Scientist: How does a binder grip exposed β-strands where backbone groups need hydrogen bonds and greasy side chains sit among charged ones? That is the problem on this head-tail adaptor protein from Pseudonocardiaceae.

The target sequence is MRALATCRASLFRGYTTDPHTGDEMPSTEPVGTPFPAAIDERESRVWDSSTQTPRVVRVIRCTVPSTLEVEIGDRLRDDTNGETFTVQLVTRPRAPAGHRPETVLELRRVG

The starting minibinder, 90 residues long, is SFLRRARRILIQMFEEYERQFGGVEMLDLEGNTAYFRVEDENGKIHEFDIHLLQDDGSMIMEVDNADPDDPVMERIFLAFGPIFQSILDQ

Co-folded model of the target and the binder:
Amino acid sequence: MRALATCRASLFRGYTTDPHTGDEMPSTEPVGTPFPAAIDERESRVWDSSTQTPRVVRVIRCTVPSTLEVEIGDRLRDDTNGETFTVQLVTRPRAPAGHRPETVLELRRVG
Amino acid sequence: SFLRRARRILIQMFEEYERQFGGVEMLDLEGNTAYFRVEDENGKIHEFDIHLLQDDGSMIMEVDNADPDDPVMERIFLAFGPIFQSILDQ
């Protein structure tokens, strides 16, 4: 079993203007309330159209509640350690009848 | 508009793979992800996902839920890569 890190996470959307510099900056107001998240890192194969070559990259998967309203481009913060990510992909894997699917995100670490 | 473009490209990738190799079925198409089923020459079934992602003005094709050590999956990936590229170059 791969390491599964269950944490509390917060979601952020959009940008605001820095009153001192006039620069656009990410919003610091969370969207909704904190939610449980399971973050898992693994390798994936990609074809990069800019180089026309295959590559193996590390991807970050995150499972979140199916009720979360999340969009590509949103930012997700792991509230346990402060790491921040951008949401690159939003999927809802198929599930057997009678089971509730969870939403699976692909994340990219920001810093 | 990215999702609409990604959906169109995924459909074209399916159609071109079917034309060149056969033995492919697109089980579902949701957002920027297509779920494929490919039957190989030995009759073995391979199911996997293809995601199209945007990265700094370019597009990346990612294959997921595939056995990384299976040489058949390597061949399938390397068949889809050039097809994807050809569609982007149009």

Colleague: The structures and changes in binding here all come from computation, not measurement. At the start, the binder's fourth strand pairs with the target's backbone, Met61 with target Trp47 and Val63 with target Arg45. Its second helix covers target Trp47 and Pro54, its third strand meets target Leu89, and several of its acidic residues form salt bridges with target arginines. Each variant is made from the best design so far, the baseline, and compared with it.

Scientist: What happens with V63E in the fourth strand and M73E in the second helix?

Colleague: Predicted binding is weaker, and the variant cannot be placed reliably on the target. Binder Val63 makes backbone hydrogen bonds to target Ser44 and Arg45, while binder Met73 has no consistent contact. Glutamate suits a strand less than valine does and might unsettle the pairing, but either mutation could be responsible.

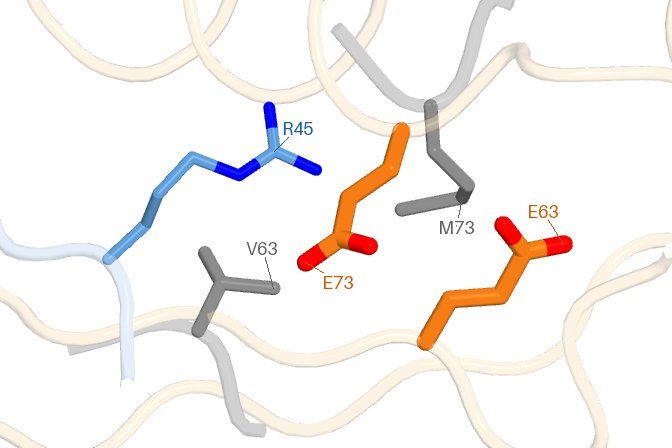
V63E and M73E are overlaid on the earlier pose near target Arg45, with old side chains gray, new ones orange and target residues blue. Dashes in these pictures mark polar contacts in a single prediction; some don't hold up in repeat predictions, and the text doesn't count them.

Scientist: And N32Q, in a loop?

Colleague: The calculation strongly favors it, and it becomes the baseline. Binder Asn32 only grazes target Leu89, whereas Gln32 packs against it. The extra methylene probably supplies reach while keeping a polar tip. The gain comes even though binder Leu53 loses its packing on that leucine and binder Asp55 its salt bridge to target Arg108.

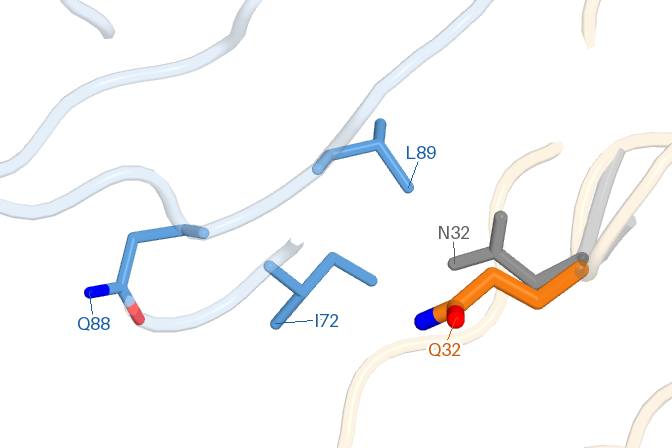
N32Q is shown with target Ile72, Gln88 and Leu89.

Scientist: What about T33I, next door in the second strand?

Colleague: Predicted binding is much weaker. Binder Ile33 packs against target Leu89 and Thr91, which threonine only brushes, but binder Ile60 loses its packing on target Asp48, as does binder Leu78 on target Pro54. Added bulk in one place may shift the binder and loosen the fit elsewhere.

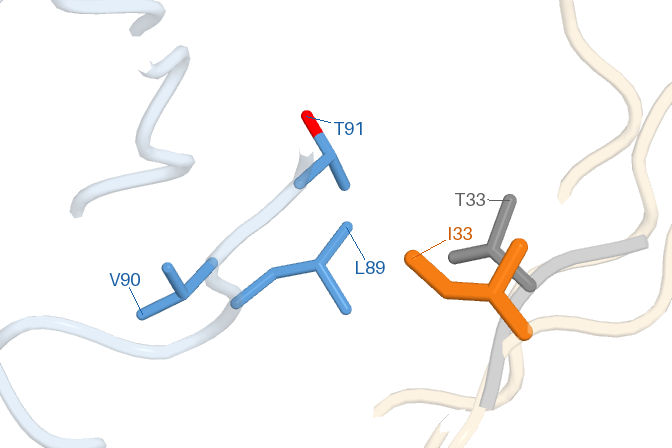
T33I appears beside target Leu89, Val90 and Thr91.

Scientist: How does D28E in the first strand fare with M59E in the fourth?

Colleague: The prediction hardly moves, so neither is kept. Binder Glu28 preserves the aspartate's salt bridge to target Arg94. Binder Glu59 retains the backbone hydrogen bonds to target Ser49 and adds a side-chain bond. An exposed hydrogen bond may gain little, since it replaces one with water.

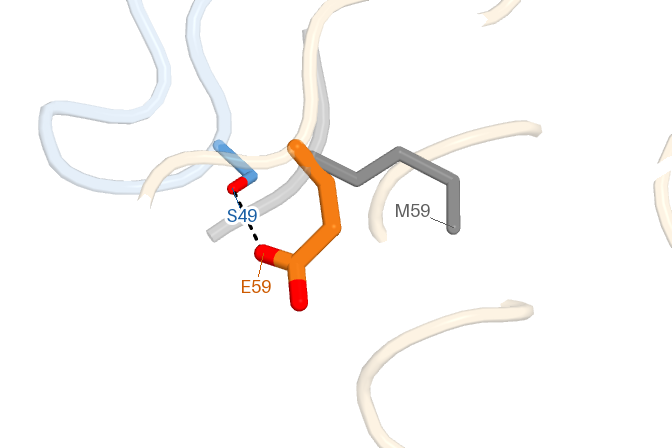
M59E is drawn with target Ser49.

Scientist: Take H51R in the third strand with L78P in the second helix.

Colleague: That pair is heavily disfavored, with no dependable bound arrangement. In the baseline, binder His51 rests on target Leu89 and Thr91, and binder Leu78 on target Pro54. Proline lacks the backbone hydrogen a helix needs, and arginine brings length and charge to a packing site. Either could do the damage.

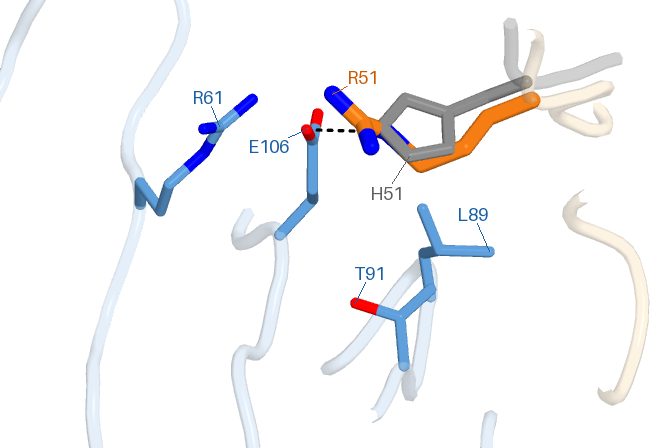
H51R is shown among target Arg61, Leu89, Thr91 and Glu106.

Scientist: And Y35F in the second strand with M61L in the fourth?

Colleague: Predicted binding is about the same, and the baseline stays. Binder Phe35 lies on target Pro93 as tyrosine does, suggesting the hydroxyl matters little. Binder Leu61 loses methionine's packing against target Trp47 but keeps the backbone pairing. Binder Glu30 also gains contact with target Arg92, so small effects may cancel.

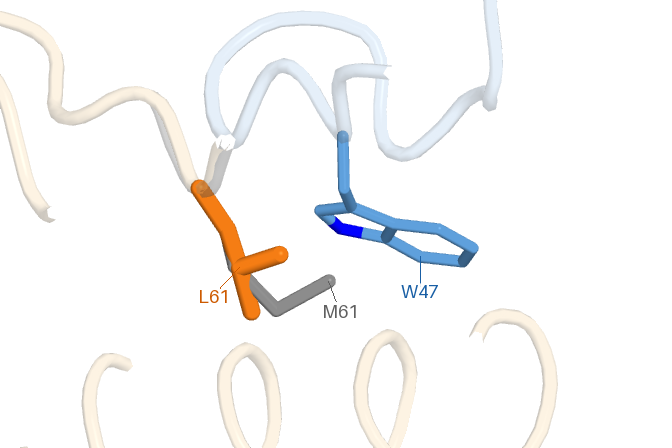
M61L appears next to target Trp47.

Scientist: What follows from L53N in the third strand and Q85T in the second helix?

Colleague: Much weaker predicted binding, and an uncertain placement. Binder Gln85 hydrogen-bonds to target Trp47 and the Ser49 backbone, and packs against both residues and target Gln52. Threonine is probably too short to do the same and suits a helix less. Binder Leu53 only skims the target here, but its replacement may contribute too.

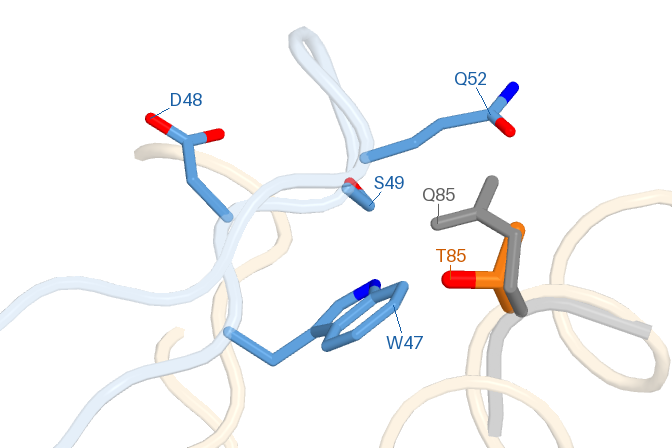
Q85T is overlaid on the earlier pose with target Trp47, Asp48, Ser49 and Gln52.

Scientist: What about M61G and E62H, neighbors in the fourth strand?

Colleague: The calculation strongly disfavors them and gives no trustworthy pose. Binder Met61 both pairs with and packs against target Trp47, while binder Glu62 hydrogen-bonds to target Ser44 and lies against target Val46. Glycine removes a side chain and makes the backbone more flexible, and histidine removes a negative charge. Together they plausibly undermine the paired strand.

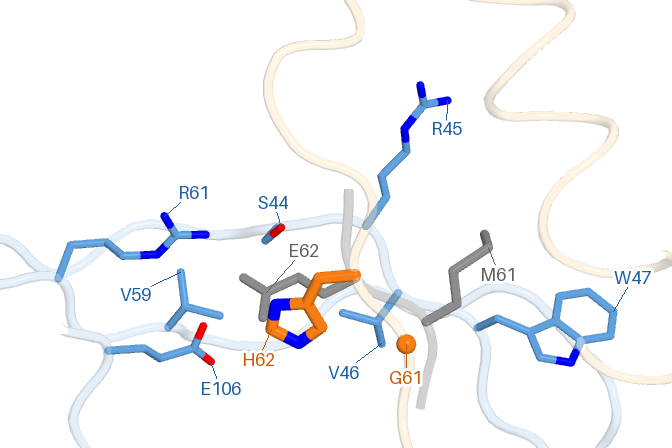
M61G and E62H are drawn with target residues including Ser44, Val46, Trp47 and Arg61.

Scientist: Suppose E30Q in the first strand comes with G81L in the second helix.

Colleague: Predicted binding weakens. Binder residue 30 remains at the fringe, near target Arg92. Binder Leu81 packs on target Trp47, which glycine scarcely reaches, but its helix neighbors Leu78, Pro82 and Phe84 lose their packing on target Pro54, Trp47 and Ser49, respectively. The leucine may act as a wedge, though its effect is not isolated.

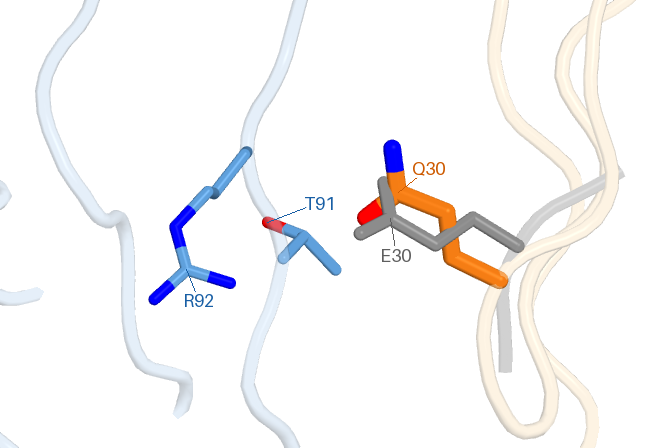
E30Q is shown near target Thr91 and Arg92.

Scientist: And F14H in the first helix with Y35R in the second strand?

Colleague: Predicted binding is stronger, and both enter the baseline. The local contacts don't explain it: binder residue 14 has no consistent partner before or after, and binder Arg35 trades packing on target Pro93 for a position near the like charge of target Arg94. Elsewhere, binder Gln32 gains a hydrogen bond to the backbone of target Gln88, and binder Leu53 settles against target Gln88 and Glu106, so the binder may seat better overall.

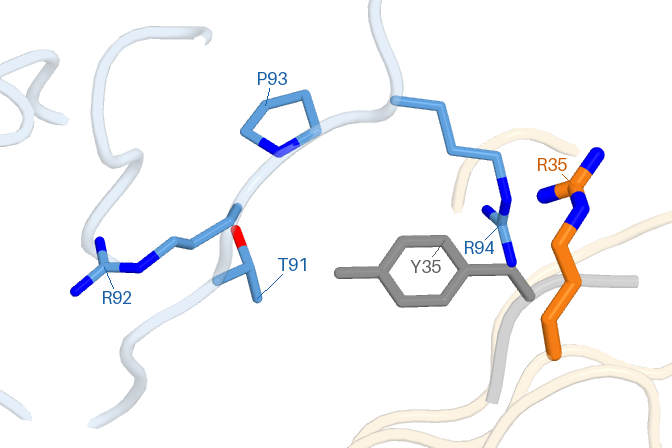
Y35R appears with target Thr91, Arg92, Pro93 and Arg94.

Scientist: What does Q20R do in the first helix?

Colleague: It leaves predicted binding essentially unchanged and is not kept. Neither side chain makes lasting contact with the target, so the added charge is probably too remote to matter.

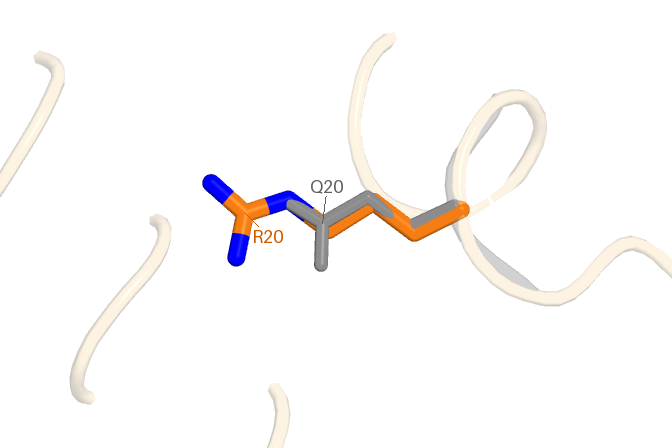
Q20R is shown with no target residue near enough to draw.

Scientist: How about L3F in the first helix with F77I in the second?

Colleague: The calculation has no real preference, so the baseline holds. Binder Phe3 meets target Ile72 as leucine does. Binder Phe77 spans target Arg45, Val46, Trp47 and Pro54, while isoleucine retains only the proline. Binder Met59 also loses its hydrogen bonds to target Ser49. New contacts, including binder Leu78 against target Trp47, may compensate.

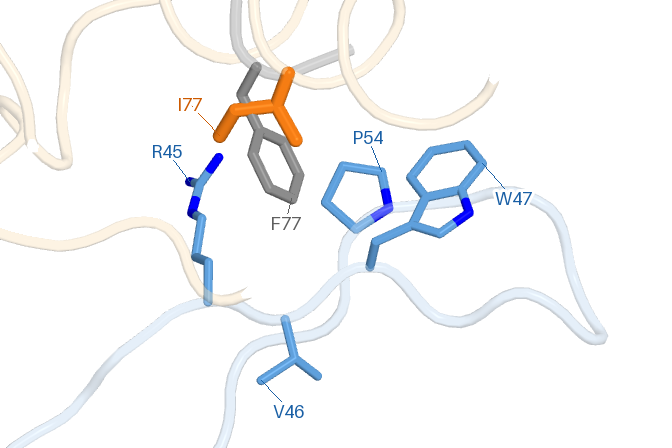
F77I is drawn with target Arg45, Val46, Trp47 and Pro54.

Scientist: And L53F in the third strand?

Colleague: It is disfavored by the calculation. Binder Leu53 fits against target Gln88 and Glu106, whereas phenylalanine lies on target Leu89 instead. A ring against leucine sounds attractive, but the smaller branched side chain apparently suits this space better.

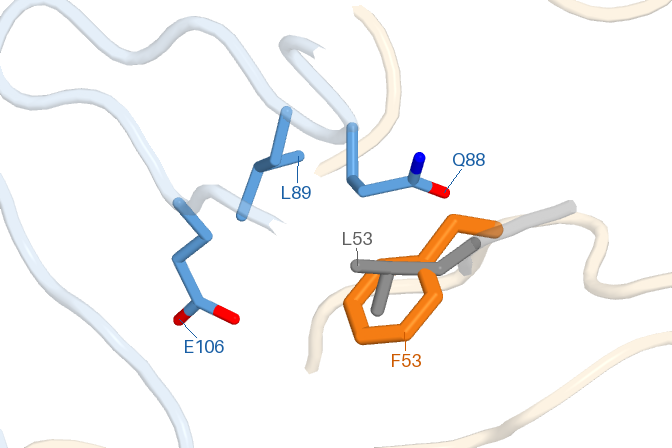
L53F appears among target Gln88, Leu89 and Glu106.

Scientist: What comes of S58A in the fourth strand?

Colleague: No appreciable change in predicted binding, so serine stays. Binder Ser58 lightly touches target Asp48, Ser49 and Ser50, and alanine packs against that last serine. Neither the hydroxyl nor the small new contact seems to count for much.

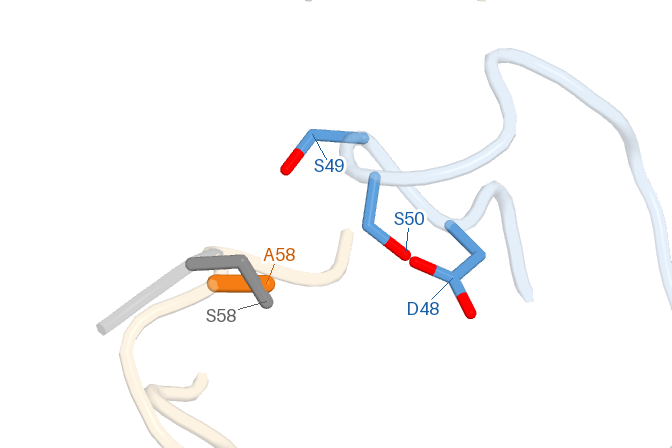
S58A is shown beside target Asp48, Ser49 and Ser50.

Scientist: And S58H combined with E62Q along that strand?

Colleague: Binding is predicted to be weaker. Binder His58 gains hydrogen bonds to target Asp48 and Ser50. Binder Gln62 replaces a like-charge approach to target Glu106 with a hydrogen bond, but gives up the salt bridge to target Arg61 and the hydrogen bond to target Ser44. Binder Gln32 and Leu53 also lose their hold on target Gln88. The losses appear to outweigh the gains, though neither mutation can be singled out.

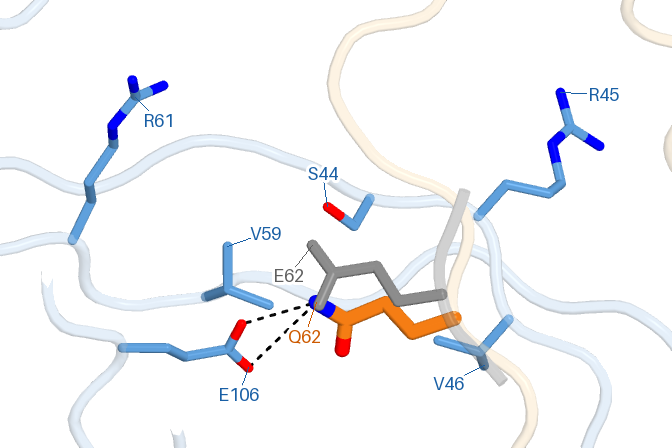
E62Q is drawn with target residues including Ser44, Val46, Arg61 and Glu106.

Scientist: What about L3Y in the first helix?

Colleague: The calculation disfavors it. Binder Tyr3 still packs against target Ile72, but binder Leu53 loses contact with target Glu106, and binder Glu62 its salt bridge to target Arg61. Since phenylalanine is tolerated here, at least alongside F77I, the hydroxyl may be harder to accommodate than the ring.

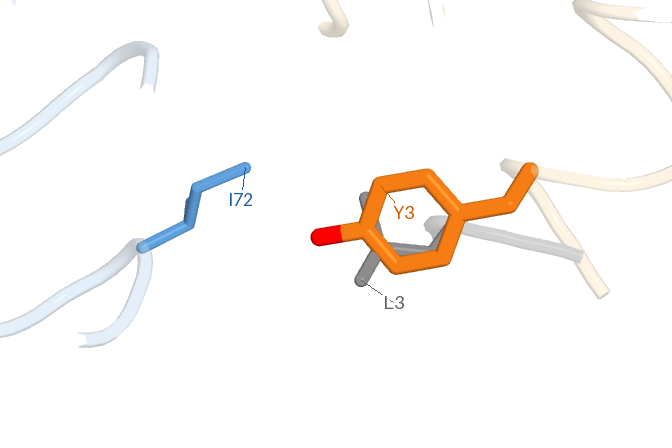
L3Y appears next to target Ile72.

Scientist: How does D56W, in a loop, fare?

Colleague: Predicted binding stays level, and the mutation is left behind. Binder Asp56 just grazes target Arg108, and tryptophan finds no steady partner. A large hydrophobic side chain presumably offers little without a surface to cover.

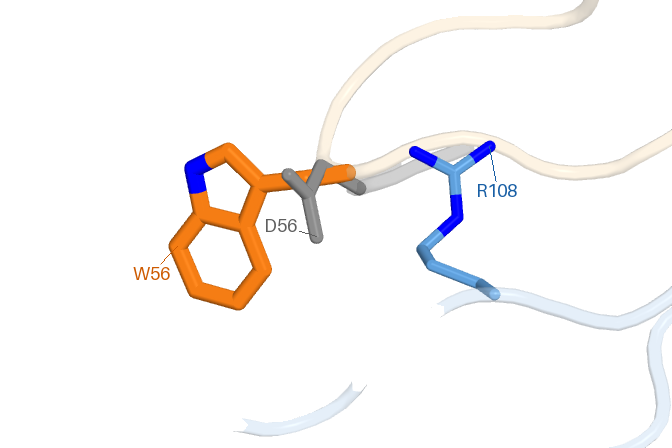
D56W is shown near target Arg108.

Scientist: And F77Y in the second helix?

Colleague: It is neither favored nor disfavored, so phenylalanine remains. Binder Tyr77 keeps the packing on target Arg45 and Pro54 but not on Val46 and Trp47. Target Ser49 loses its hydrogen bonds with binder Met59 and gains one with binder Gln85. This region seems to accept some rearrangement.

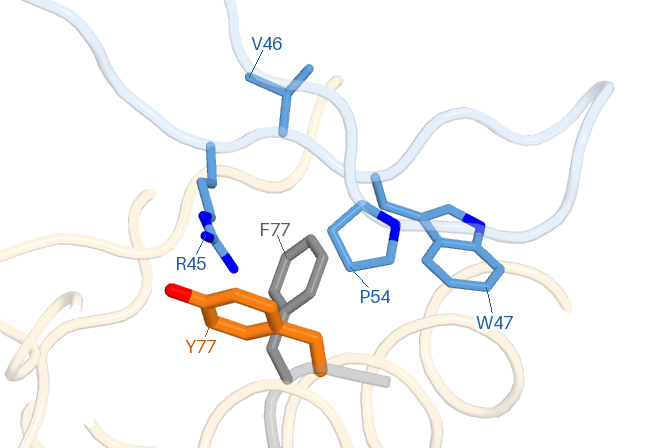
F77Y appears with target Arg45, Val46, Trp47 and Pro54.

Scientist: What happens with S58E in the fourth strand and E74Y in the second helix?

Colleague: The calculation favors the pair, and both join the baseline. Binder Tyr74 exchanges glutamate's salt bridge with target Arg45 for packing on target Pro54. Binder Glu58 has no lasting contact, and binder Met59 and Phe84 let go of target Ser49. Aromatic rings sit well against proline, making tyrosine a plausible source of the gain, but no variant separates the two mutations.

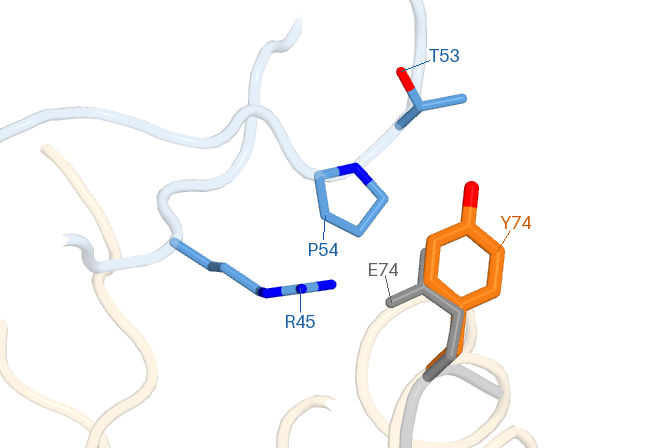
E74Y is drawn beside target Arg45, Thr53 and Pro54.

Scientist: Which design comes out best overall?

Colleague: The one carrying F14H, N32Q, Y35R, S58E and E74Y. Its predicted binding is much stronger than the starting design's, and its interface is modelled with confidence.

Its sequence is SFLRRARRILIQMHEEYERQFGGVEMLDLEGQTARFRVEDENGKIHEFDIHLLQDDGEMIMEVDNADPDDPVMYRIFLAFGPIFQSILDQ

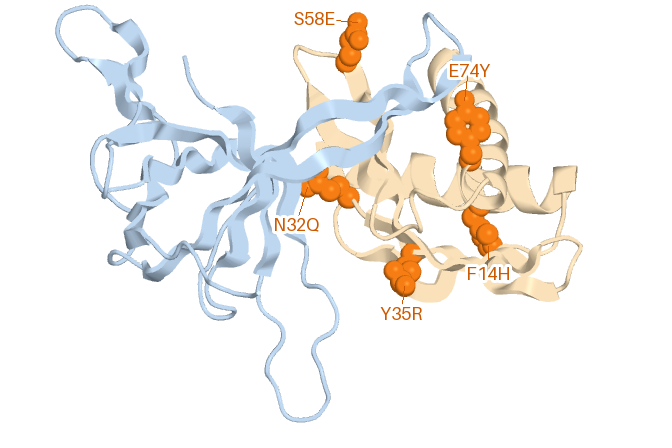
The whole final complex shows the target in pale blue and the binder in pale orange, with side chains that differ from the start as orange spheres.

Scientist: So what does this target want from a binder?

Colleague: The predictions favor an intact binder strand whose positions 61 and 63 pair with the backbone of target Trp47 and Arg45. Methionine or leucine serves at 61 and valine at 63, with acidic residues at 62 and 64 facing target Arg61 and Arg42. Alongside, they favor a helix covering target Trp47 and Pro54 with aromatic and nonpolar side chains, here binder Tyr74, Phe77, Leu78, Pro82 and Phe84.

Around target Ile72, Gln88 and Leu89, the clearest computed preference is for glutamine over asparagine at binder position 32, where it both packs and reaches the target backbone. Leucine suits binder positions 3 and 53, with His51 adding packing. Binder positions 20 and 56 seem to matter little, and the hydrogen bonds from binder Met59 to target Ser49 appear dispensable.

The predictions argue against isoleucine at binder position 33, phenylalanine at 53 and tyrosine at 3. With less certainty, because the mutations come in pairs, they also discourage glycine at 61, glutamate at 63, proline at 78, bulk at 81, a shortened Gln85 and loss of the acid at 62. A new contact has to be weighed against whatever it displaces across the rest of the interface.